The target is a lactococcin 972 family bacteriocin from Enterococcus faecium.

Target sequence: MEICCWRRDFNCGVNGFKVYANYYHARAKHSATAKNGRGGQVRSVQKAGVRAYATCNATLTGNTGWWNVY

Starting antibody Fv, numbered sequentially along each chain: VH: EVQLVESGGGLVQPGGSLRLSCAASGYTSGNYWMNWVRQAPGKGLEWVGDINHEYGTTNYNQNFKDRFTISRDKSKNTAYLQMNSLRAEDTAVYYCARESTIIINDPFEYYWGQGTLVTVSS VL: DIQMTQSPSSLSASVGDRVTITCRASESVSARGESFLNWFQQKPGKAPKLLIYSASNLQSGVPSRFSGSGSGTDFTLTISSLQPEDFATYYCHQDFSDEDAFGQGTKVEIK

Computed backbone of the complex, before any changes:
Amino acid sequence: MEICCWRRDFNCGVNGFKVYANYYHARAKHSATAKNGRGGQVRSVQKAGVRAYATCNATLTGNTGWWNVY
Amino acid sequence: EVQLVESGGGLVQPGGSLRLSCAASGYTSGNYWMNWVRQAPGKGLEWVGDINHEYGTTNYNQNFKDRFTISRDKSKNTAYLQMNSLRAEDTAVYYCARESTIIINDPFEYYWGQGTLVTVSS
Amino acid sequence: DIQMTQSPSSLSASVGDRVTITCRASESVSARGESFLNWFQQKPGKAPKLLIYSASNLQSGVPSRFSGSGSGTDFTLTISSLQPEDFATYYCHQDFSDEDAFGQGTKVEIK
């Protein structure tokens, strides 16, 4: 099971059923992405000042999450 | 199925004020942006501003920021556009449009209401 | 703020024609391989309808004769074989910045 790095304002992980990622940026357009090991992927894109939340179904391996700033 | 109904349009004199409402029905939970977009007769679309339903964060077209205020009431699932110091050039159909920012293997969503007419005339 | 300029402002075409509409942003609306550029169709007396999002993704229920391309500042909407129901006004829209913007529109008329 792959998990994201700790970062201020970024959270990701697996709760047994779901991969989750969420990310906040006060000043820039940003996103959070959750991806499983079978190609399932969700991205939430948000304007500055709103937390982005993404979830998808977890798989046995290959679960990951990341953030972007634009 | 999400439905959006704008109301509050009508005839108003220059210098007057008007509050438009955008009532949403159907599935309305989650994190989304409600947009206000206007269209003067025979003209193109002009973005006025938006509000995040969950957090109340707003963004404005600079041309309107001093005169227009966007708000929402979560308990009524309604967004508002308060327009002050109205001018003849503010005559337009005003639309609200719901923009979903959470996509679970689904495409981007952008749903429009029917529009409400505002006429600013002596 | 980002200004959006469409070309042409209007065009006349016949059923079956290939139609190309361009949209230029005053600054990039793309980052990290994603373009924050959408296309809407509007018929007289109706609300706009989303055709294409993120520059090239066809919205569900939109005919495959519609396609979008481009990145950065330059984008194109193409109708591969114009149909009678496609006579409408088309708008590009950027949602990259906090302040959204529409292009001025392109009216597609019957020749």
């Amino acid at each position: 099971m792959e998990i994201c790095c700790w970062r201020r304002d970024f959270n990701c992980g697996v709760n047994g059923f779901k991969v989750y990622a969420n990310y906040y940026h006060a000043r820039a357009k940003h996103s959070a992405t959750a991806k499983n090991g079978r190609g399932g992927q969700v991205r939430s894109v948000q304007k500055a000042g709103v937390r982005a939340y993404a979830t998808c179904n977890a798989t046995l391996t290959g679960n990951t999450g990341w953030w972007n700033v634009y | 199925e999400v439905q959006l109904v704008e109301s509050g349009g009508g005839l108003v004199q220059p210098g007057g004020s008007l509050r438009l409402s955008c009532a949403a029905s159907g599935y309305t939970s989650g994190n989304y942006w409600m947009n206000w977009v206007r269209q003067a007769p025979g003209k193109g679309l002009e973005w006025v501003g938006d509000i995040n339903h969950e957090y109340g964060t707003t963004n404005y077209n600079q041309n309107f920021k001093d005169r227009f205020t966007i708000s929402r009431d979560k308990s009524k699932n309604t967004a508002y556009l308060q327009m002050n110091s109205l001018r003849a050039e503010d005559t337009a159909v005003y639309y609200c449009a719901r923009e979903s920012t959470i996509i679970i293997n689904d495409p981007f969503e952008y749903y429009w209401g029917q529009g409400t007419l505002v006429t600013v005339s002596s | 703020d980002i200004q959006m300029t469409q070309s042409p402002s209007s065009l006349s075409a016949s059923v079956g024609d290939r139609v190309t509409i361009t949209c230029r942003a005053s600054e990039s609306v793309s980052a990290r391989g994603e373009s924050f550029l959408n296309w809407f169709q509007q018929k007289p007396g109706k609300a706009p309808k989303l055709l294409i999002y993120s520059a090239s993704n066809l919205q569900s229920g939109v005919p495959s004769r519609f396609s979008g391309s481009g990145s950065g500042t330059d984008f194109t909407l193409t109708i591969s074989s114009l149909q009678p129901e496609d006579f409408a006004t088309y708008y590009c829209h950027q949602d990259f910045s906090d302040e959204d913007a529409f292009g001025q529109g392109t009216k597609v008329e019957i020749k």

All structures and binding outcomes here are computed predictions, not measurements.

## Design 1: VH 102

Does I to V at VH position 102 weaken binding?

Result: No, predicted binding is about unchanged. In CDR-H3, I102 only grazes target S44, and the smaller valine grazes V42 and R43 instead. VL R32 also shifts its hydrogen bond from the target's V69 backbone to N68. The starting design remains the baseline.

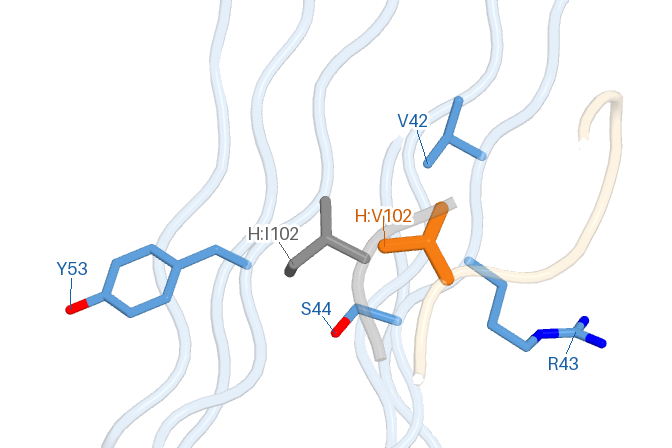
I to V at VH 102 near target V42, R43, S44 and Y53, with the old side chain gray, the new one orange and target residues blue. Only one of the repeated predictions is pictured each time, with dashes for its possible hydrogen bonds; only those that persist from model to model count as bonds in the text.

## Design 2: VL 36

What affinity change is expected for F to H at VL position 36?

Result: A predicted decrease. F36, in CDR-L1, lies against target K29, V45 and Y70. Histidine yields no reliable pose, but a smaller, more polar ring plausibly suits this largely nonpolar patch less well. F36 stays.

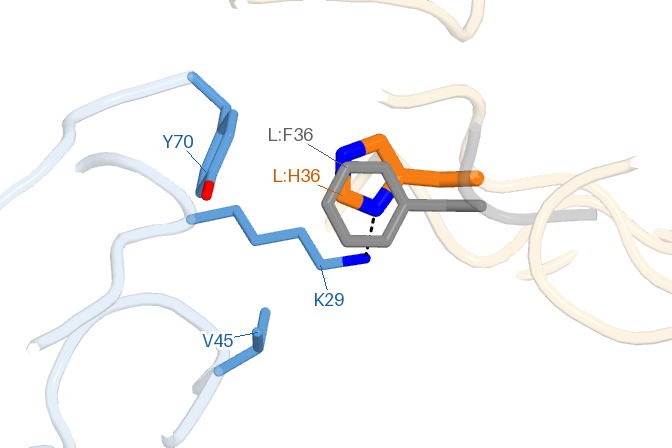
F to H at VL 36, with target K29, V45 and Y70.

## Design 3: VH 33

Does binding get worse or better with W to F at VH position 33?

Result: Worse, the prediction says. W33, in CDR-H1, hydrogen bonds to target Q46 and rests against K47 and V50. The variant cannot be placed confidently, though phenylalanine's smaller ring and missing NH donor could explain the loss. W33 stays.

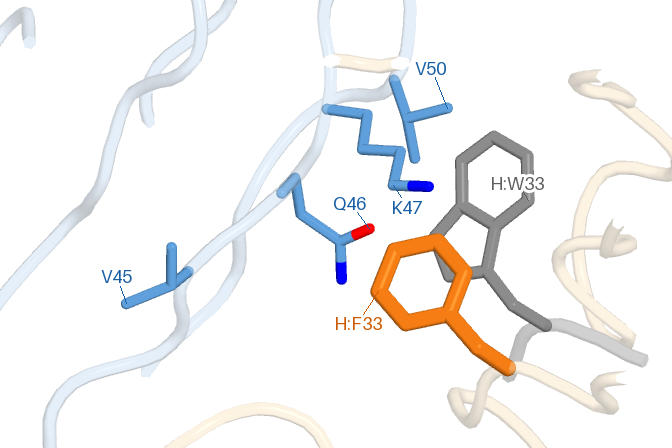
W to F at VH 33, with target V45, Q46, K47 and V50.

## Design 4: VH 57 and 103

Do T to P at VH position 57 and I to Y at VH position 103 together leave affinity intact?

Result: Predicted affinity actually increases. In CDR-H2, proline touches target V50 as threonine did. In CDR-H3, I103 only brushed target V42 and R43, whereas Y103 packs against V45 and forms a backbone-to-backbone hydrogen bond with R43. VH Y55 also gains contact with target Y53. Neither substitution can take the credit alone, and both enter the baseline.

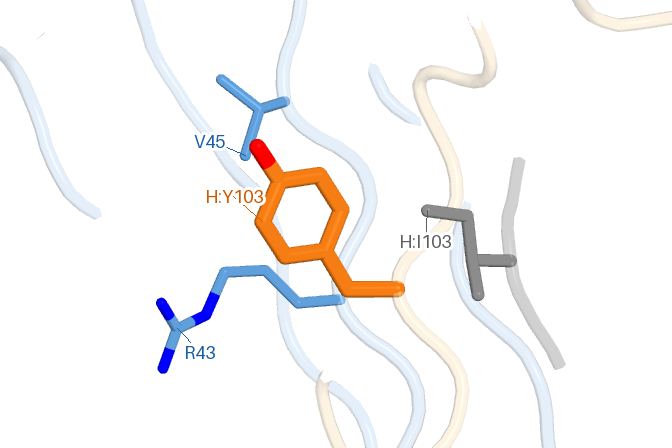
I to Y at VH 103, with target R43 and V45.

## Design 5: VL 31

Is the variant with A to G at VL position 31 a stronger or weaker binder than the baseline?

Result: Neither, it is predicted to be about on par. A31, in CDR-L1, sits against target Y70, which glycine hardly reaches. The methyl group seems to contribute little, and the baseline keeps A31.

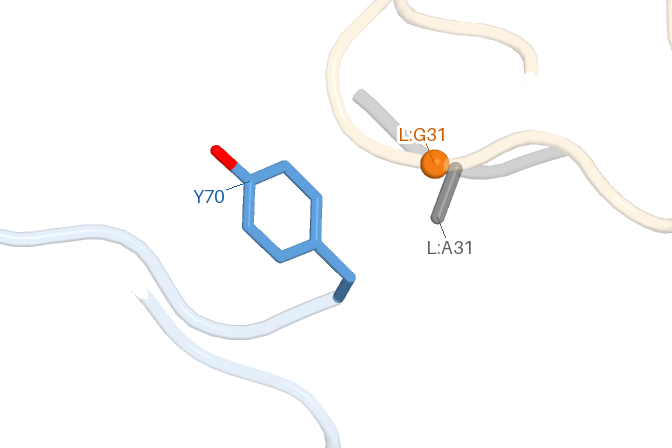
A to G at VL 31, with target Y70.

## Design 6: VH 55

What's the verdict on Y to R at VH position 55?

Result: Neutral, with similar predicted binding. Y55, in CDR-H2, leans on target Y53. Arginine's flat guanidinium group can also lie against a ring, and R55 keeps the contact while adding a hydrogen bond to Y53. That brings no clear benefit, so Y55 stays.

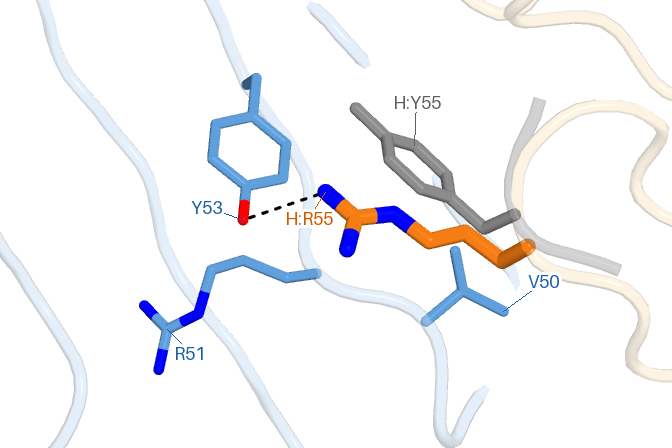
Y to R at VH 55, with target V50, R51 and Y53.

## Design 7: VL 98

Does D to A at VL position 98 make this a weaker binder?

Result: No, computed binding is essentially unchanged. This CDR-L3 residue hydrogen bonds to target K47 through its own backbone, which alanine does too. The carboxylate apparently offers little net benefit. The baseline keeps D98.

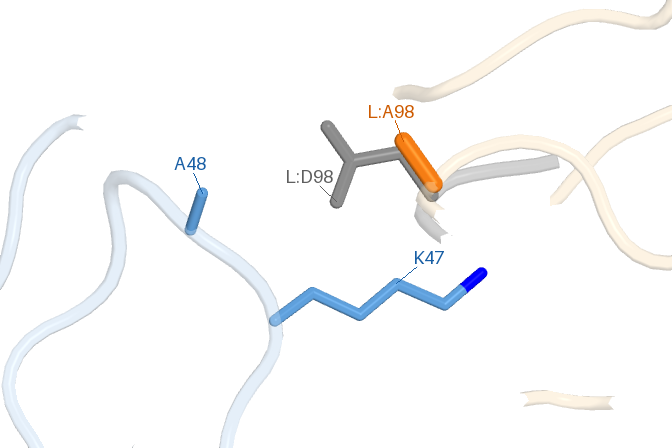
D to A at VL 98, with target K47 and A48.

## Design 8: VH 55 and VL 32

What affinity change is expected for Y to D at VH position 55 combined with R to F at VL position 32?

Result: A large predicted decrease. In the baseline, VH Y55 contacts target Y53, while VL R32, in CDR-L1, lies along target N68 and Y70. Aspartate offers little packing surface, and phenylalanine lacks arginine's flexibility and polar tip. No dependable pose emerges, and the loss cannot be assigned to either substitution. Both are discarded.

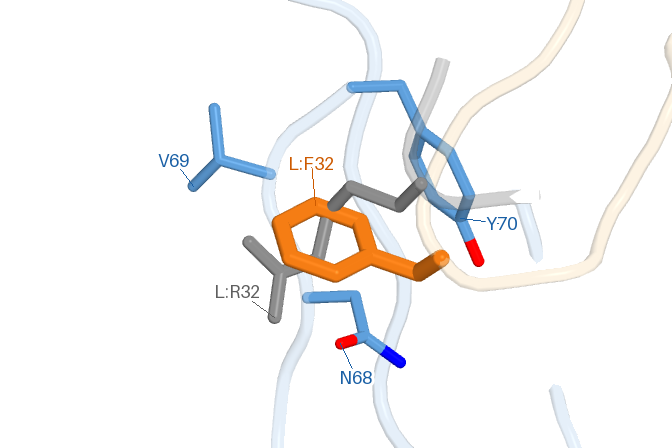
R to F at VL 32, with target N68, V69 and Y70.

## Design 9: VH 31

Can you tell whether binding gets worse or better with N to D at VH position 31?

Result: Better, according to the prediction. Both residues hydrogen bond from CDR-H1 to target Q46, but a charged carboxylate may be the better acceptor. Elsewhere, VL D95 gains a salt bridge with target K29 and VH T101 loses its hydrogen bond to Q46, so the cause may not be purely local. D31 joins the baseline.

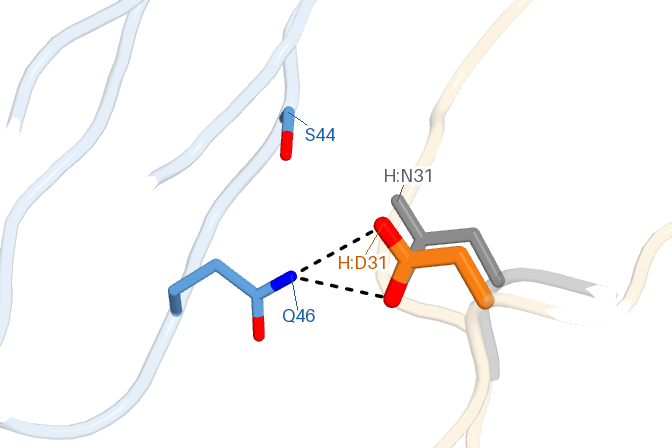
N to D at VH 31, with target S44 and Q46.

## Design 10: VL 98

Does D to N at VL position 98 leave affinity intact?

Result: Computed affinity actually rises. Asparagine retains the backbone hydrogen bond to target K47, settles against K47 and A48, and hydrogen bonds to the A48 backbone. Since alanine brought no gain, this closer fit probably matters more than simply removing the charge. N98 is carried forward.

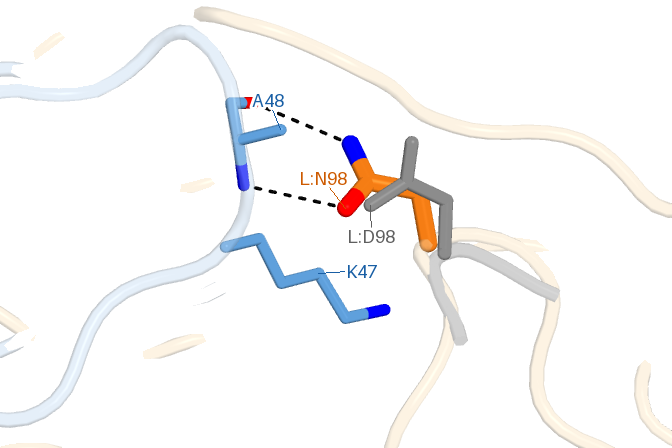
D to N at VL 98, with target K47 and A48.

## Design 11: VL 96

Does F to L at VL position 96 give a stronger or weaker binder than the baseline?

Result: Neither, the two are modelled as comparable. Both side chains reach from CDR-L3 to pack against target Y70, suggesting that nonpolar bulk suffices without an aromatic ring. F96 stays.

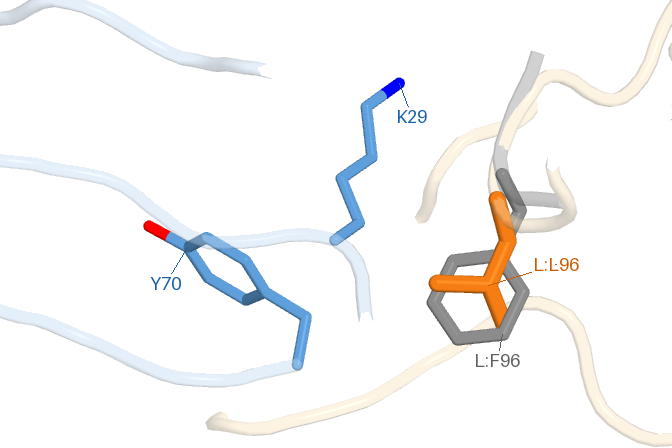
F to L at VL 96, with target K29 and Y70.

## Design 12: VH 31

What's the verdict on D to K at VH position 31?

Result: Unfavorable, with weaker predicted binding. D31 hydrogen bonds to target Q46, whereas lysine makes no lasting contact with the target. VH N52 picks up a bond to Q46, apparently without making up the loss. A short acceptor seems to suit this spot better than a long cation, and D31 stays.

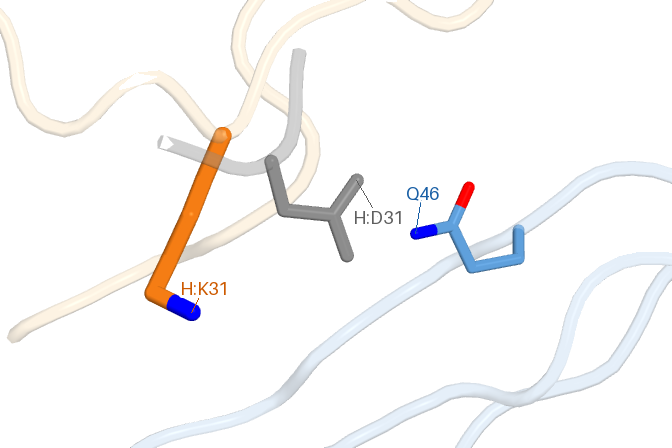
D to K at VH 31, with target Q46.

## Design 13: VL 100

Does D to E at VL position 100 weaken binding?

Result: No, it is predicted to strengthen it. Both acids form a salt bridge from CDR-L3 to target K47, but glutamate also packs against that lysine. Its extra methylene probably allows a snugger fit while preserving the charge pair. E100 enters the baseline.

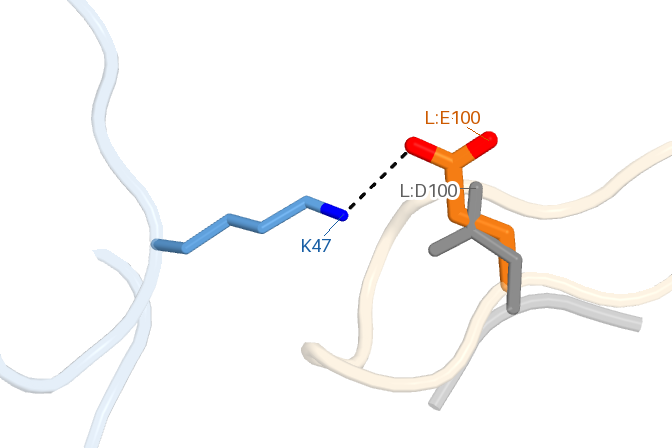
D to E at VL 100, with target K47.

## Design 14: VL 98

What affinity change is expected for N to E at VL position 98?

Result: A computed drop. Glutamate keeps the backbone hydrogen bond to target K47 but loses asparagine's packing against K47 and A48 and its bond to the A48 backbone. The longer, charged side chain seems a poorer fit, so N98 stays.

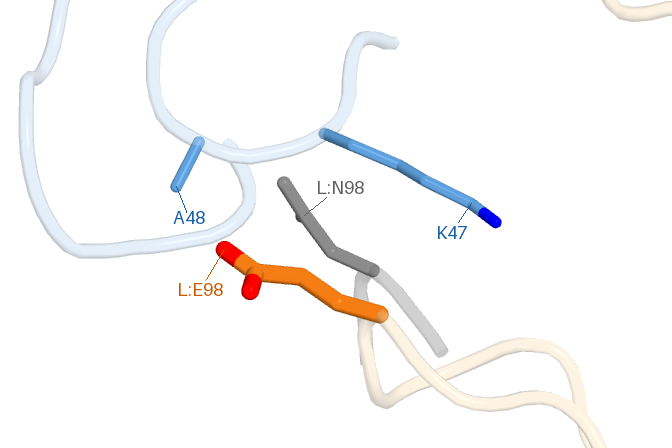
N to E at VL 98, with target K47 and A48.

## Design 15: VL 32

Does binding get worse or better with R to N at VL position 32?

Result: Most likely neither, going by the prediction. Like arginine here, asparagine hydrogen bonds to target N68 and touches Y70, giving up only the packing against N68. Arginine's length and charge therefore look dispensable. The baseline keeps R32.

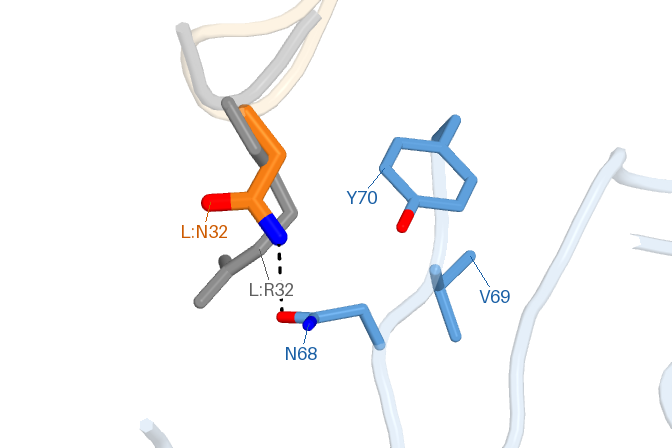
R to N at VL 32, with target N68, V69 and Y70.

## Design 16: VL 98

Does N to D at VL position 98 leave affinity intact?

Result: No, predicted affinity drops. The restored aspartate still hydrogen bonds to target K47 and the A48 backbone, but no longer packs against either residue. This agrees with design 10 and suggests that the neutral amide sits more closely than the acid. N98 stays.

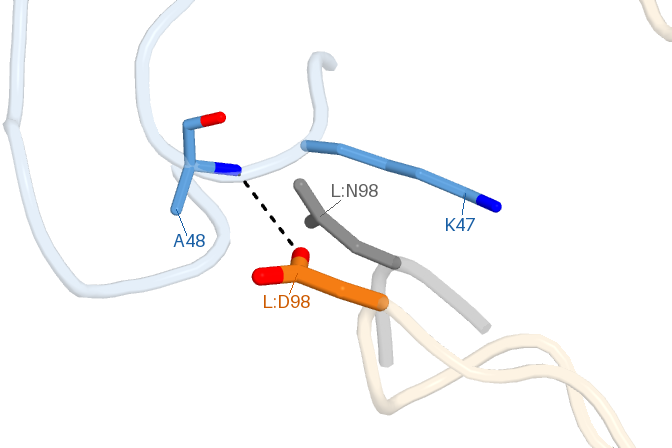
N to D at VL 98, with target K47 and A48.

## Design 17: VH 106

With D to G at VH position 106, is the binder stronger or weaker than the baseline?

Result: Neither, predicted binding is much the same. D106, in CDR-H3, only skims target R43, and glycine has no persistent target contact. Despite their opposite charges, D106 and R43 seem not to form a useful pair. The baseline is unchanged.

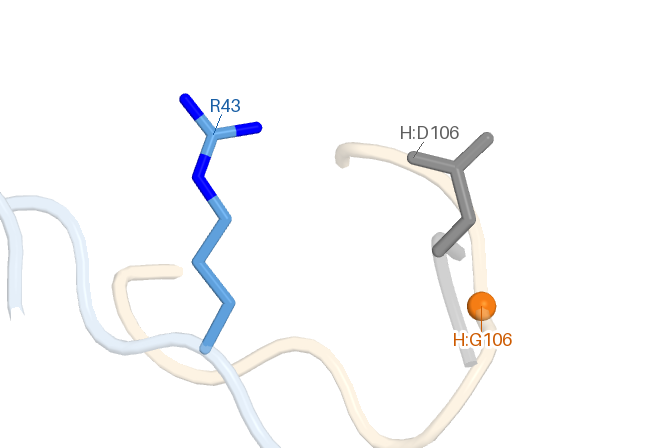
D to G at VH 106, with target R43.

## Design 18: VH 55 and 102

What's the verdict on Y to R at VH position 55 together with I to D at VH position 102?

Result: Unfavorable, as modelled binding weakens. R55 lies against target Y53 as tyrosine does. I102 packs against target S44 in this baseline, while aspartate only brushes R43, S44 and Y53. Because R55 alone was neutral on an earlier baseline, D102 is the likelier cause, though it is never tested alone. Neither is kept.

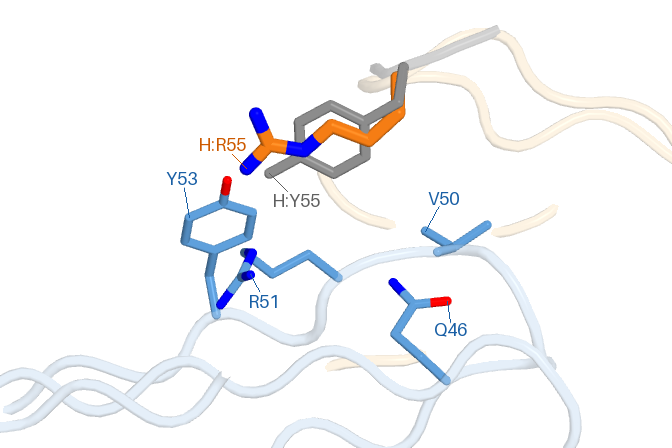
Y to R at VH 55, with target Q46, V50, R51 and Y53.

## What the target wants

The best binder overall is design 13, predicted to bind far better than the start, with a confidently modelled interface. It carries VH D31, P57 and Y103, and VL N98 and E100.

Final sequence: VH: EVQLVESGGGLVQPGGSLRLSCAASGYTSGDYWMNWVRQAPGKGLEWVGDINHEYGPTNYNQNFKDRFTISRDKSKNTAYLQMNSLRAEDTAVYYCARESTIYINDPFEYYWGQGTLVTVSS VL: DIQMTQSPSSLSASVGDRVTITCRASESVSARGESFLNWFQQKPGKAPKLLIYSASNLQSGVPSRFSGSGSGTDFTLTISSLQPEDFATYYCHQDFSNEEAFGQGTKVEIK

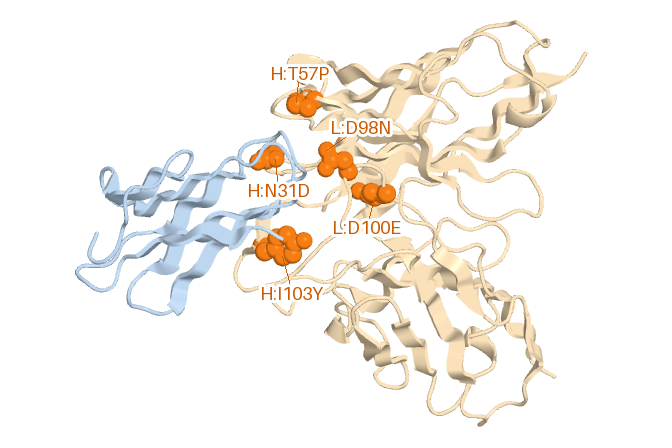
The final complex, with the target pale blue, the binder pale orange and side chains that differ from the start as orange spheres.

The predictions favor a close fit around target Q46, K47 and A48. Q46 takes hydrogen bonds from tryptophan at VH 33 and a short acid at VH 31. K47 forms salt bridges with VH D50 and VL 100, where glutamate does better than aspartate. At VL 98, asparagine is preferred for packing against K47 and A48.

They also favor phenylalanine at VL 36, against target K29 and Y70, and the pairing of VH P57 on target V50 with VH Y103 along target R43 and V45. There is more latitude at VL 31, 32 and 96 and VH 55, 102 and 106, where certain single substitutions leave predicted binding about level.

The models argue against phenylalanine at VH 33, histidine at VL 36, lysine at VH 31 and acids at VL 98. They also disfavor VH R55 combined with VH D102 and, most strongly, VH D55 combined with VL F32.